Designing a nanobody against a Flammeovirga nucleotidyltransferase

How can a protein grip a surface where charged and oily side chains lie side by side? Covering hydrophobic groups is usually favorable, but covering a charge strips away its water, which is costly unless a polar partner takes over. The largely helical site on this Flammeovirga nucleotidyltransferase poses that problem, mixing acidic and basic residues with leucines and a methionine.

Target sequence: MDNFKELRWRERFQDLSKSFNKLEVALKRDHSDEIIRAGIIQFFEMTFELSWKTLKDYLESEGYEVKSPRATIQQAYQISVIKEGHQWIDALNKRNLMAHTYDEDLSLEAIHLIEKEYILLLRDLIKFFENEQ

Starting nanobody: QVQLVESGGGLVQAGGSLRLSCAASGITFRLNIMAWYRQDPGKQRALVARIGLFGITKYDDSVKGRFTISRDNAKNTVHLQMNSLKPEDTAVYYCNAGELFGTLSYWGQGTQVTVSS

This is the structural model for those sequences.
């Protein structure tokens, strides 16, 4: 176990936790407000990026070599760090595209997808890391 | 292989009703935005109605209050209930599926709706 890699994922996990809290707070606001929707999407993108990078750092501390977000998610699923590999890949594919829509109906669909599906993925991962501390 | 199969088109008198159906296979239906488009000769396909993953709908202004889009995720079907039909609703109607923010979309072969005066 590489002590530098252990410290790196634990430090990044603190940032992930802060970002996740901001996302949860933002999701409680009025989704009909365009500025609120933009904030939710931004916090989701930040939180999702921190989640897979923390996961990458964790896997490297456990001796795995992963070079991409997709490889990181696949390896994490293979060793049961995450349970819903297909949903994680779906989130990976959509994360960059949410901020580019000007269509209110599609923006609301994205917010519902974050609220009803993706937040659960992130929460489960955070619980996993809390137990590994 | 993706397949979208429309049904329910036909000839109807003005003021009448039709119900279009689209059966989908080869896609993860619940993760697709479903839509009905229409095409007039020589024109590009135009959105008639759209329904998102969580049921959020959008309608062309010309059909609001007359048409209702719905989806059944258990049966992988989308429907367009067309009421108070007018001659100007005459067109070929296409079922369309696409993932939220995806670049690929899939089309059915179309079904003719003809509204006589």
């Amino acid at each position: 176990m590489d002590n530098f890699k252990e410290l790196r994922w634990r430090e990044r996990f603190q940032d992930l936790s802060k970002s996740f809290n901001k996302l949860e707070v933002a999701l409680k606001r009025d989704h009909s407000d365009e500025i609120i929707r933009a904030g939710i999407i931004q916090f989701f993108e930040m939180t999702f990026e921190l989640s897979w990078k923390t996961l990458k750092d964790y896997l490297e501390s456990e001796g795995y070599e992963v070079k991409s977000p997709r490889a990181t998610i696949q390896q994490a699923y293979q060793i049961s760090v995450i349970k819903e590999g297909h949903q994680w890949i779906d989130a990976l594919n959509k994360r960059n595209l949410m901020a580019h829509t000007y269509d209110e109906d599609l923006s609301l669909e994205a917010i519902h997808l974050i609220e009803k599906e993706y937040i659960l993925l992130l929460r489960d991962l955070i619980k996993f890391f809390e137990n590994e501390q | 292989q993706v397949q979208l199969v429309e049904s329910g088109g036909g000839l109807v008198q003005a003021g009448g009703s039709l119900r279009l159906s689209c059966a989908a296979s080869g896609i993860t239906f619940r993760l697709n935005i479903m839509a009905w488009y229409r095409q007039d000769p020589g024109k590009q396909r135009a959105l008639v109605a759209r329904i998102g993953l969580f049921g959020i709908t959008k309608y062309d202004d010309s059909v609001k209050g007359r048409f209702t889009i719905s989806r059944d995720n258990a049966k992988n079907t989308v429907h367009l209930q067309m009421n108070s039909l007018k001659p100007e609703d005459t067109a070929v109607y296409y079922c369309n599926a696409g993932e939220l923010f995806g670049t690929l979309s899939y089309w059915g072969q179309g079904t003719q709706v003809t509204v006589s005066s």

Numbering runs sequentially along each chain and follows no antibody scheme. All structures and binding outcomes here are computed, and none has been measured. Each step makes one substitution in the baseline, the best design so far.

Step 1. The nanobody's F101, in the CDR3 loop, rests against target L97, M98, T101 and A110. What does F101->L do?

Prediction: The substitution is predicted to impair binding, and the variant cannot be placed reliably on the target. Leucine is hydrophobic too, but probably covers this patch less fully than a flat ring. F101 stays.

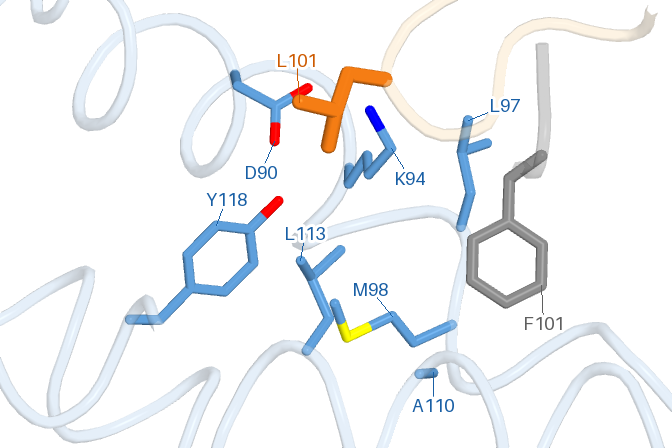
F101->L overlaid on the baseline pose near target L97, M98 and A110, with the old side chain gray, the new one orange and target residues blue. These views use one predicted model apiece and draw its polar contacts as dashes; some don't hold up in repeat predictions, and the text doesn't count them.

Step 2. G52, in CDR2, only grazes target E109. How does G52->Y fare?

Prediction: The variant is expected to be a much weaker binder, with no dependable bound arrangement. A side chain here may crowd the interface or distort the loop, so glycine is retained.

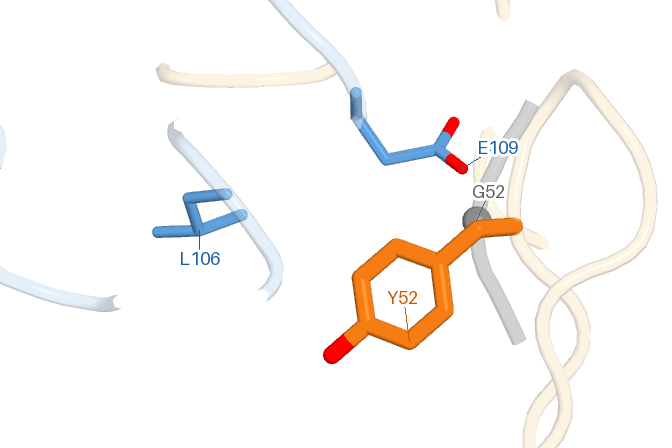
G52->Y near target L106 and E109.

Step 3. L31, in CDR1, makes marginal contact with target D90. What follows from L31->K?

Prediction: This is predicted to boost binding greatly, and K31 enters the baseline. The lysine forms no lasting target contact, so contacts do not explain the gain. Longer-range attraction to the acidic surface is one possibility.

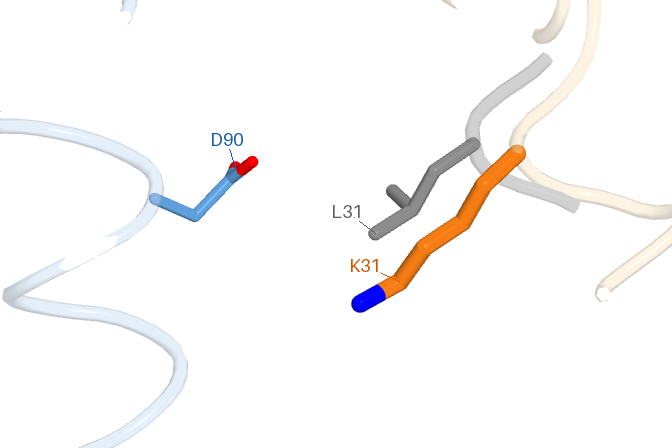
L31->K near target D90.

Step 4. L100, in CDR3, lies against target L106 and E109. What is the effect of L100->F?

Prediction: It is predicted to be neutral, and L100 remains. The ring reaches target K94, E109, A110 and L113. Elsewhere, nanobody G55 gains a backbone hydrogen bond to E109, while nanobody R30 loses its salt bridge to E117. These gains and losses may cancel.

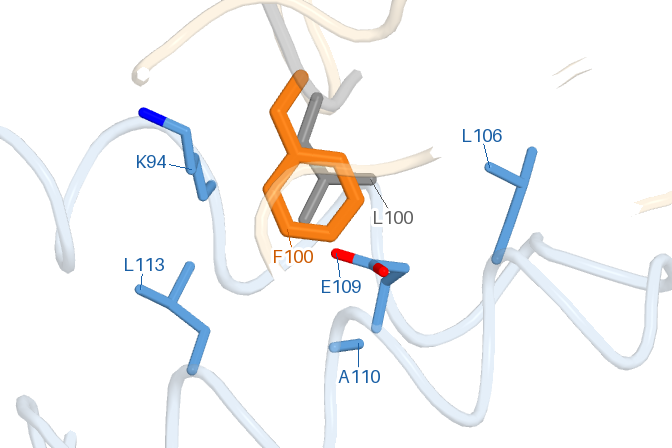
L100->F among target K94, L106, E109, A110 and L113.

Step 5. R30, in CDR1, forms a salt bridge with target E117. Where does R30->T leave the design?

Prediction: Modelled binding is essentially unchanged, so the baseline keeps R30. Threonine makes no persistent target contact, which suggests the bridge adds little, perhaps because water competes for both charges.

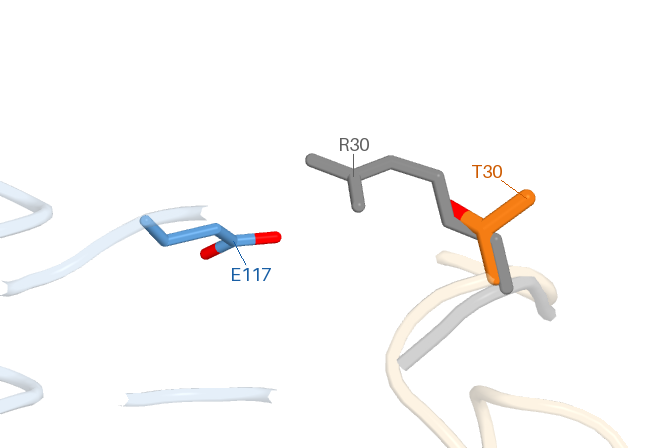
R30->T near target E117.

Step 6. T57, in CDR2, just brushes target D105. What comes of T57->R?

Prediction: The variant is about level with the baseline by the score and is not adopted. Arginine finds no steady partner on the target, so a positive charge near an acid is evidently not enough.

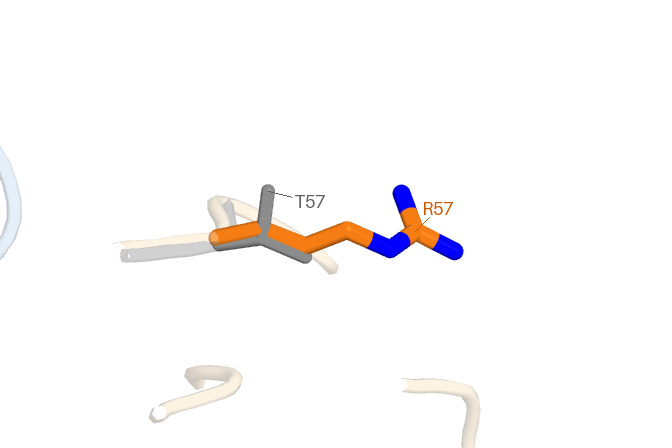
T57->R, with no target residue close enough to be drawn.

Step 7. I56, in CDR2, nestles against target D105, L108, E109 and H112, and its backbone hydrogen-bonds to E109. What happens with I56->P?

Prediction: Binding is predicted to diminish sharply, and the docking becomes uncertain. Proline lacks a backbone NH and cannot match isoleucine's branched shape, so it may forfeit both the bond and the fit. I56 is kept.

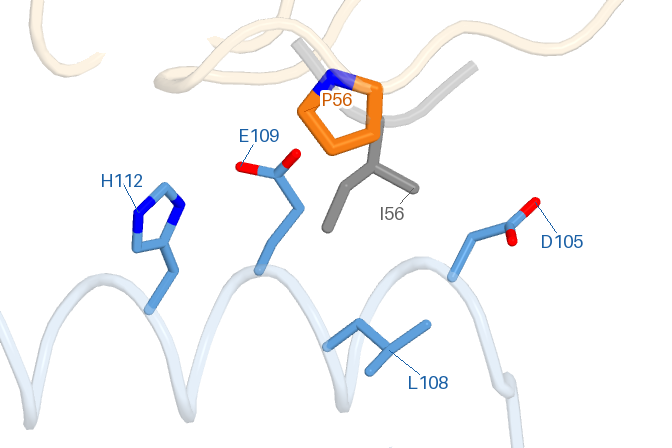
I56->P beside target D105, L108, E109 and H112.

Step 8. Back at T57, with its slight contact to target D105, how does T57->P compare?

Prediction: It is predicted to be strongly deleterious, leaving no trustworthy pose, and T57 stays. Since arginine was tolerated, the likely trouble is proline's constraint on the backbone next to I56.

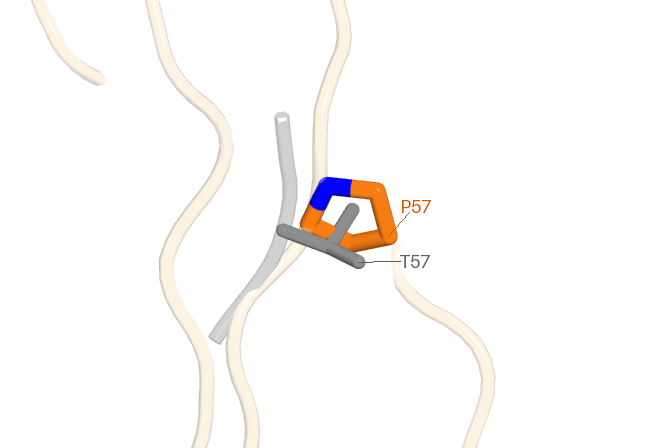
T57->P overlaid on the baseline pose, with no target residue close enough to be drawn.

Step 9. In the current baseline, F101 touches target K94 as well as L97, M98, T101 and A110. What does F101->H bring?

Prediction: A far weaker binder is expected, and its position on the target is unresolved. Histidine keeps a ring, but a smaller, polar one that probably suits this oily patch poorly. The substitution is dropped.

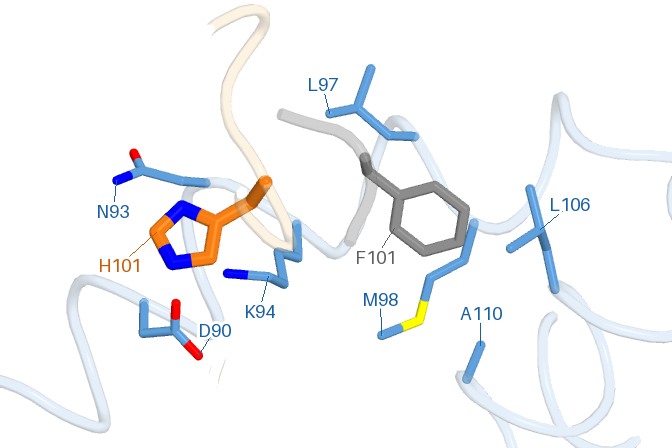
F101->H overlaid on the baseline pose near target K94, L97, M98 and A110.

Step 10. With F101 still covering those same residues, what is the result of F101->A?

Prediction: This is predicted to impair binding severely, again without a reliable complex. A methyl group presumably leaves most of the patch bare. Together, the three replacements suggest a need for both size and hydrophobicity, and F101 is retained.

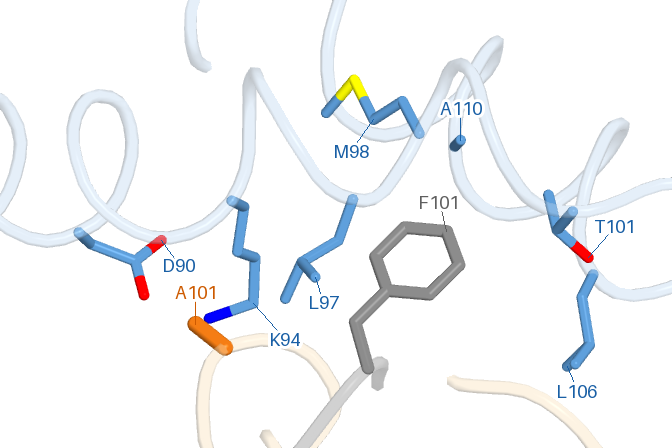
F101->A overlaid on the baseline pose near target L97, M98, T101 and A110.

Step 11. F54, in CDR2, presses against target E109, H112, L113 and K116, with a backbone hydrogen bond to E109. How does F54->N perform?

Prediction: The variant is far inferior by the score and finds no convincing placement. A small polar amide probably cannot replace the ring's broad contact with the helix. F54 remains.

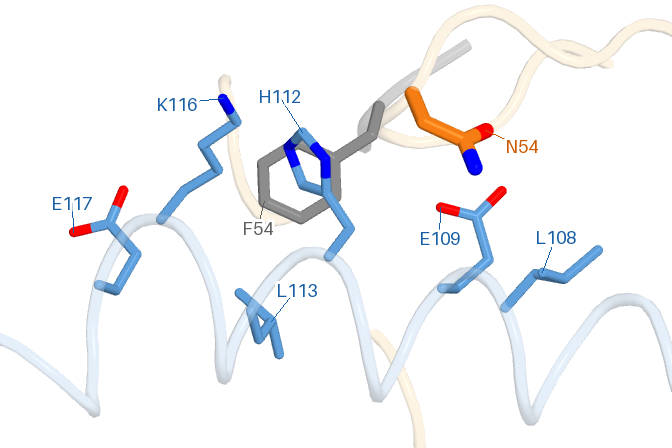
F54->N beside target E109, H112, L113 and K116.

Step 12. I56 sits among the target's acidic D105 and E109, along with L108 and H112. What does I56->R do there?

Prediction: It is predicted to diminish binding greatly and is set aside. Arginine contacts only L108, and the position's backbone bond to E109 disappears. Nanobody R50 also loses its contacts with D103 and L106, and F54 its bond to E109. As with proline, losing isoleucine's fit seems to unsettle the loop.

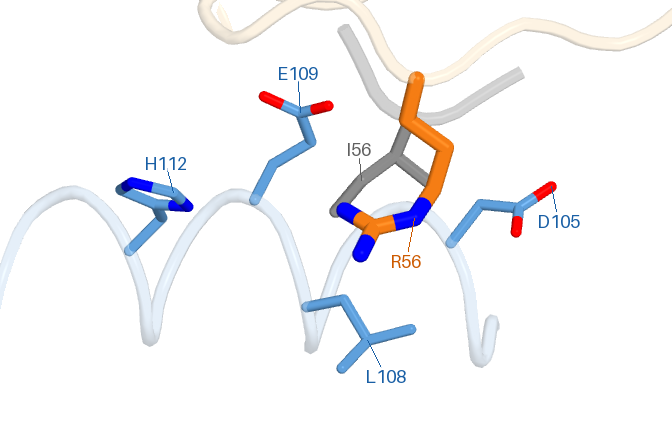
I56->R beside target D105, L108, E109 and H112.

Step 13. R50, in CDR2, forms salt bridges with target D103 and D105 and leans on L106. What follows from R50->K?

Prediction: A weaker binder is expected, so R50 stays. Lysine contacts and pairs with D105 alone. Nanobody K58 gains a bridge to D105, but F54 no longer rests on E109, and I56 loses its D105 contact and its bond to E109. Arginine's broad guanidinium group probably spans the two acids better.

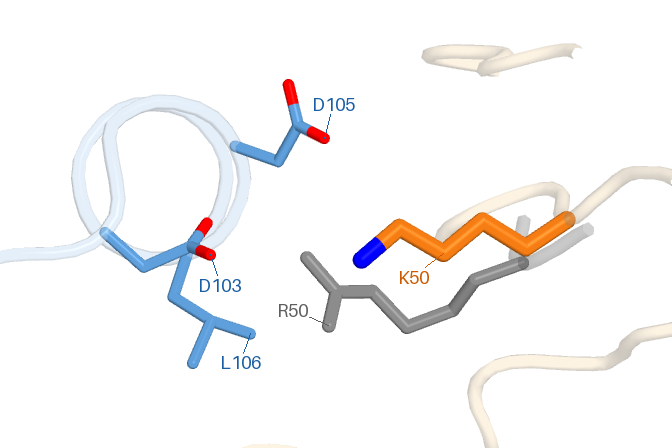
R50->K near target D103, D105 and L106.

Step 14. Returning to G52, at the fringe of target E109, how does G52->V turn out?

Prediction: It is predicted to be highly deleterious, with no well-defined pose. Valine and tyrosine both fare badly, suggesting that the loop needs glycine's tiny size or its backbone freedom. G52 is kept.

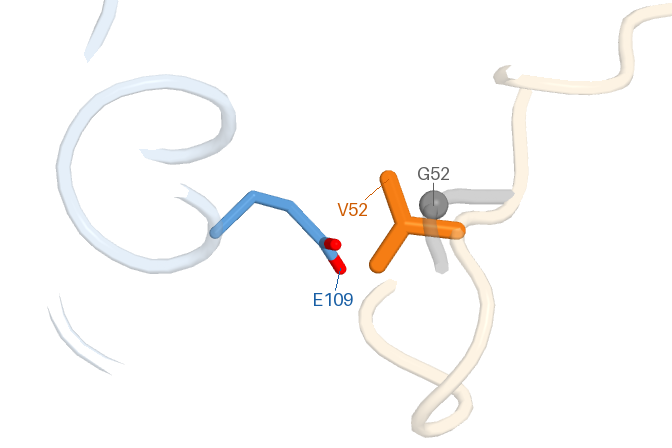
G52->V overlaid on the baseline pose near target E109.

Step 15. F54 lies across target E109, H112, L113 and K116. What is the outcome of F54->L?

Prediction: Binding is predicted to diminish markedly, and the variant's placement is doubtful. Taken with asparagine, this implies that the ring's size and flatness matter beyond simple hydrophobicity. The baseline keeps F54.

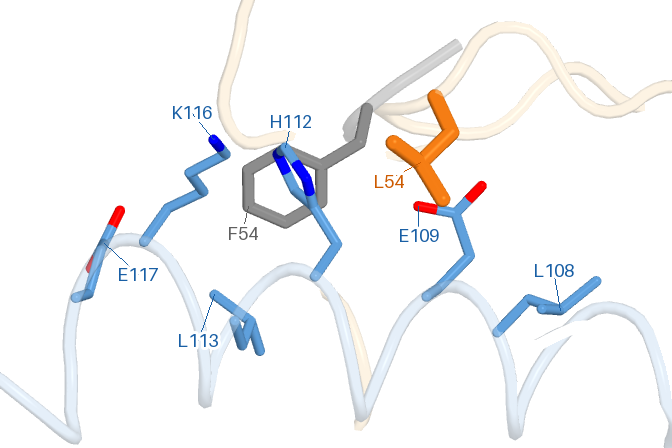
F54->L beside target E109, H112, L113 and K116.

Step 16. L53, in CDR2, makes a backbone hydrogen bond to target E109. What happens with L53->P?

Prediction: The substitution is predicted to improve binding and joins the baseline. Proline loses that bond and only skims E109. However, nanobody G55 gains a backbone bond to E109, L100 gains one to target K94, and F101 now reaches target L106. Proline may hold CDR2 in a shape that seats both loops better.

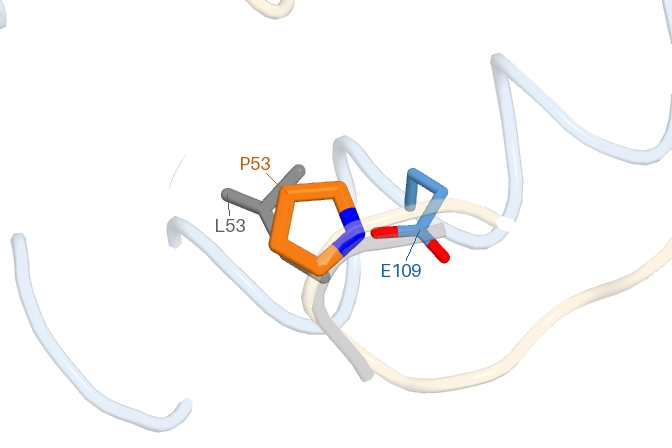
L53->P near target E109.

The best design overall carries L31->K and L53->P. It is expected to be a much stronger binder than the starting nanobody, and its interface is modelled with confidence.

Final nanobody: QVQLVESGGGLVQAGGSLRLSCAASGITFRKNIMAWYRQDPGKQRALVARIGPFGITKYDDSVKGRFTISRDNAKNTVHLQMNSLKPEDTAVYYCNAGELFGTLSYWGQGTQVTVSS

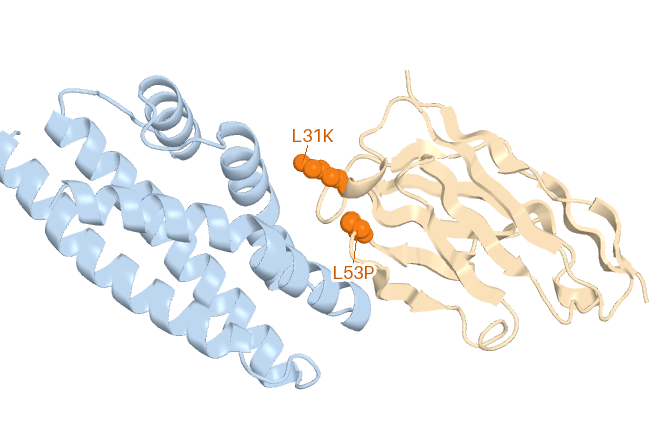
The final complex, with the target pale blue, the nanobody pale orange and the side chains from L31->K and L53->P as orange spheres.

What does this target want from a binder? The predictions favor two large, hydrophobic aromatic anchors: F101 on the patch around target L97, M98 and A110, and F54 against target H112, L113 and K116. They also favor the branched, nonpolar I56 beside target L108 and arginine at 50 spanning target D103 and D105. In the final model, nanobody K58 also pairs with D103, and the backbone of F54, G55 and I56 hydrogen-bonds to target E109.

Around that core, the predictions favor glycine at 52, proline at 53 and lysine at 31, though the lysine's role is unexplained. They tolerate threonine at 30, arginine at 57 and phenylalanine at 100. They argue against smaller or polar anchors, added bulk at 52, lysine at 50, arginine at 56, and proline at 56 or 57.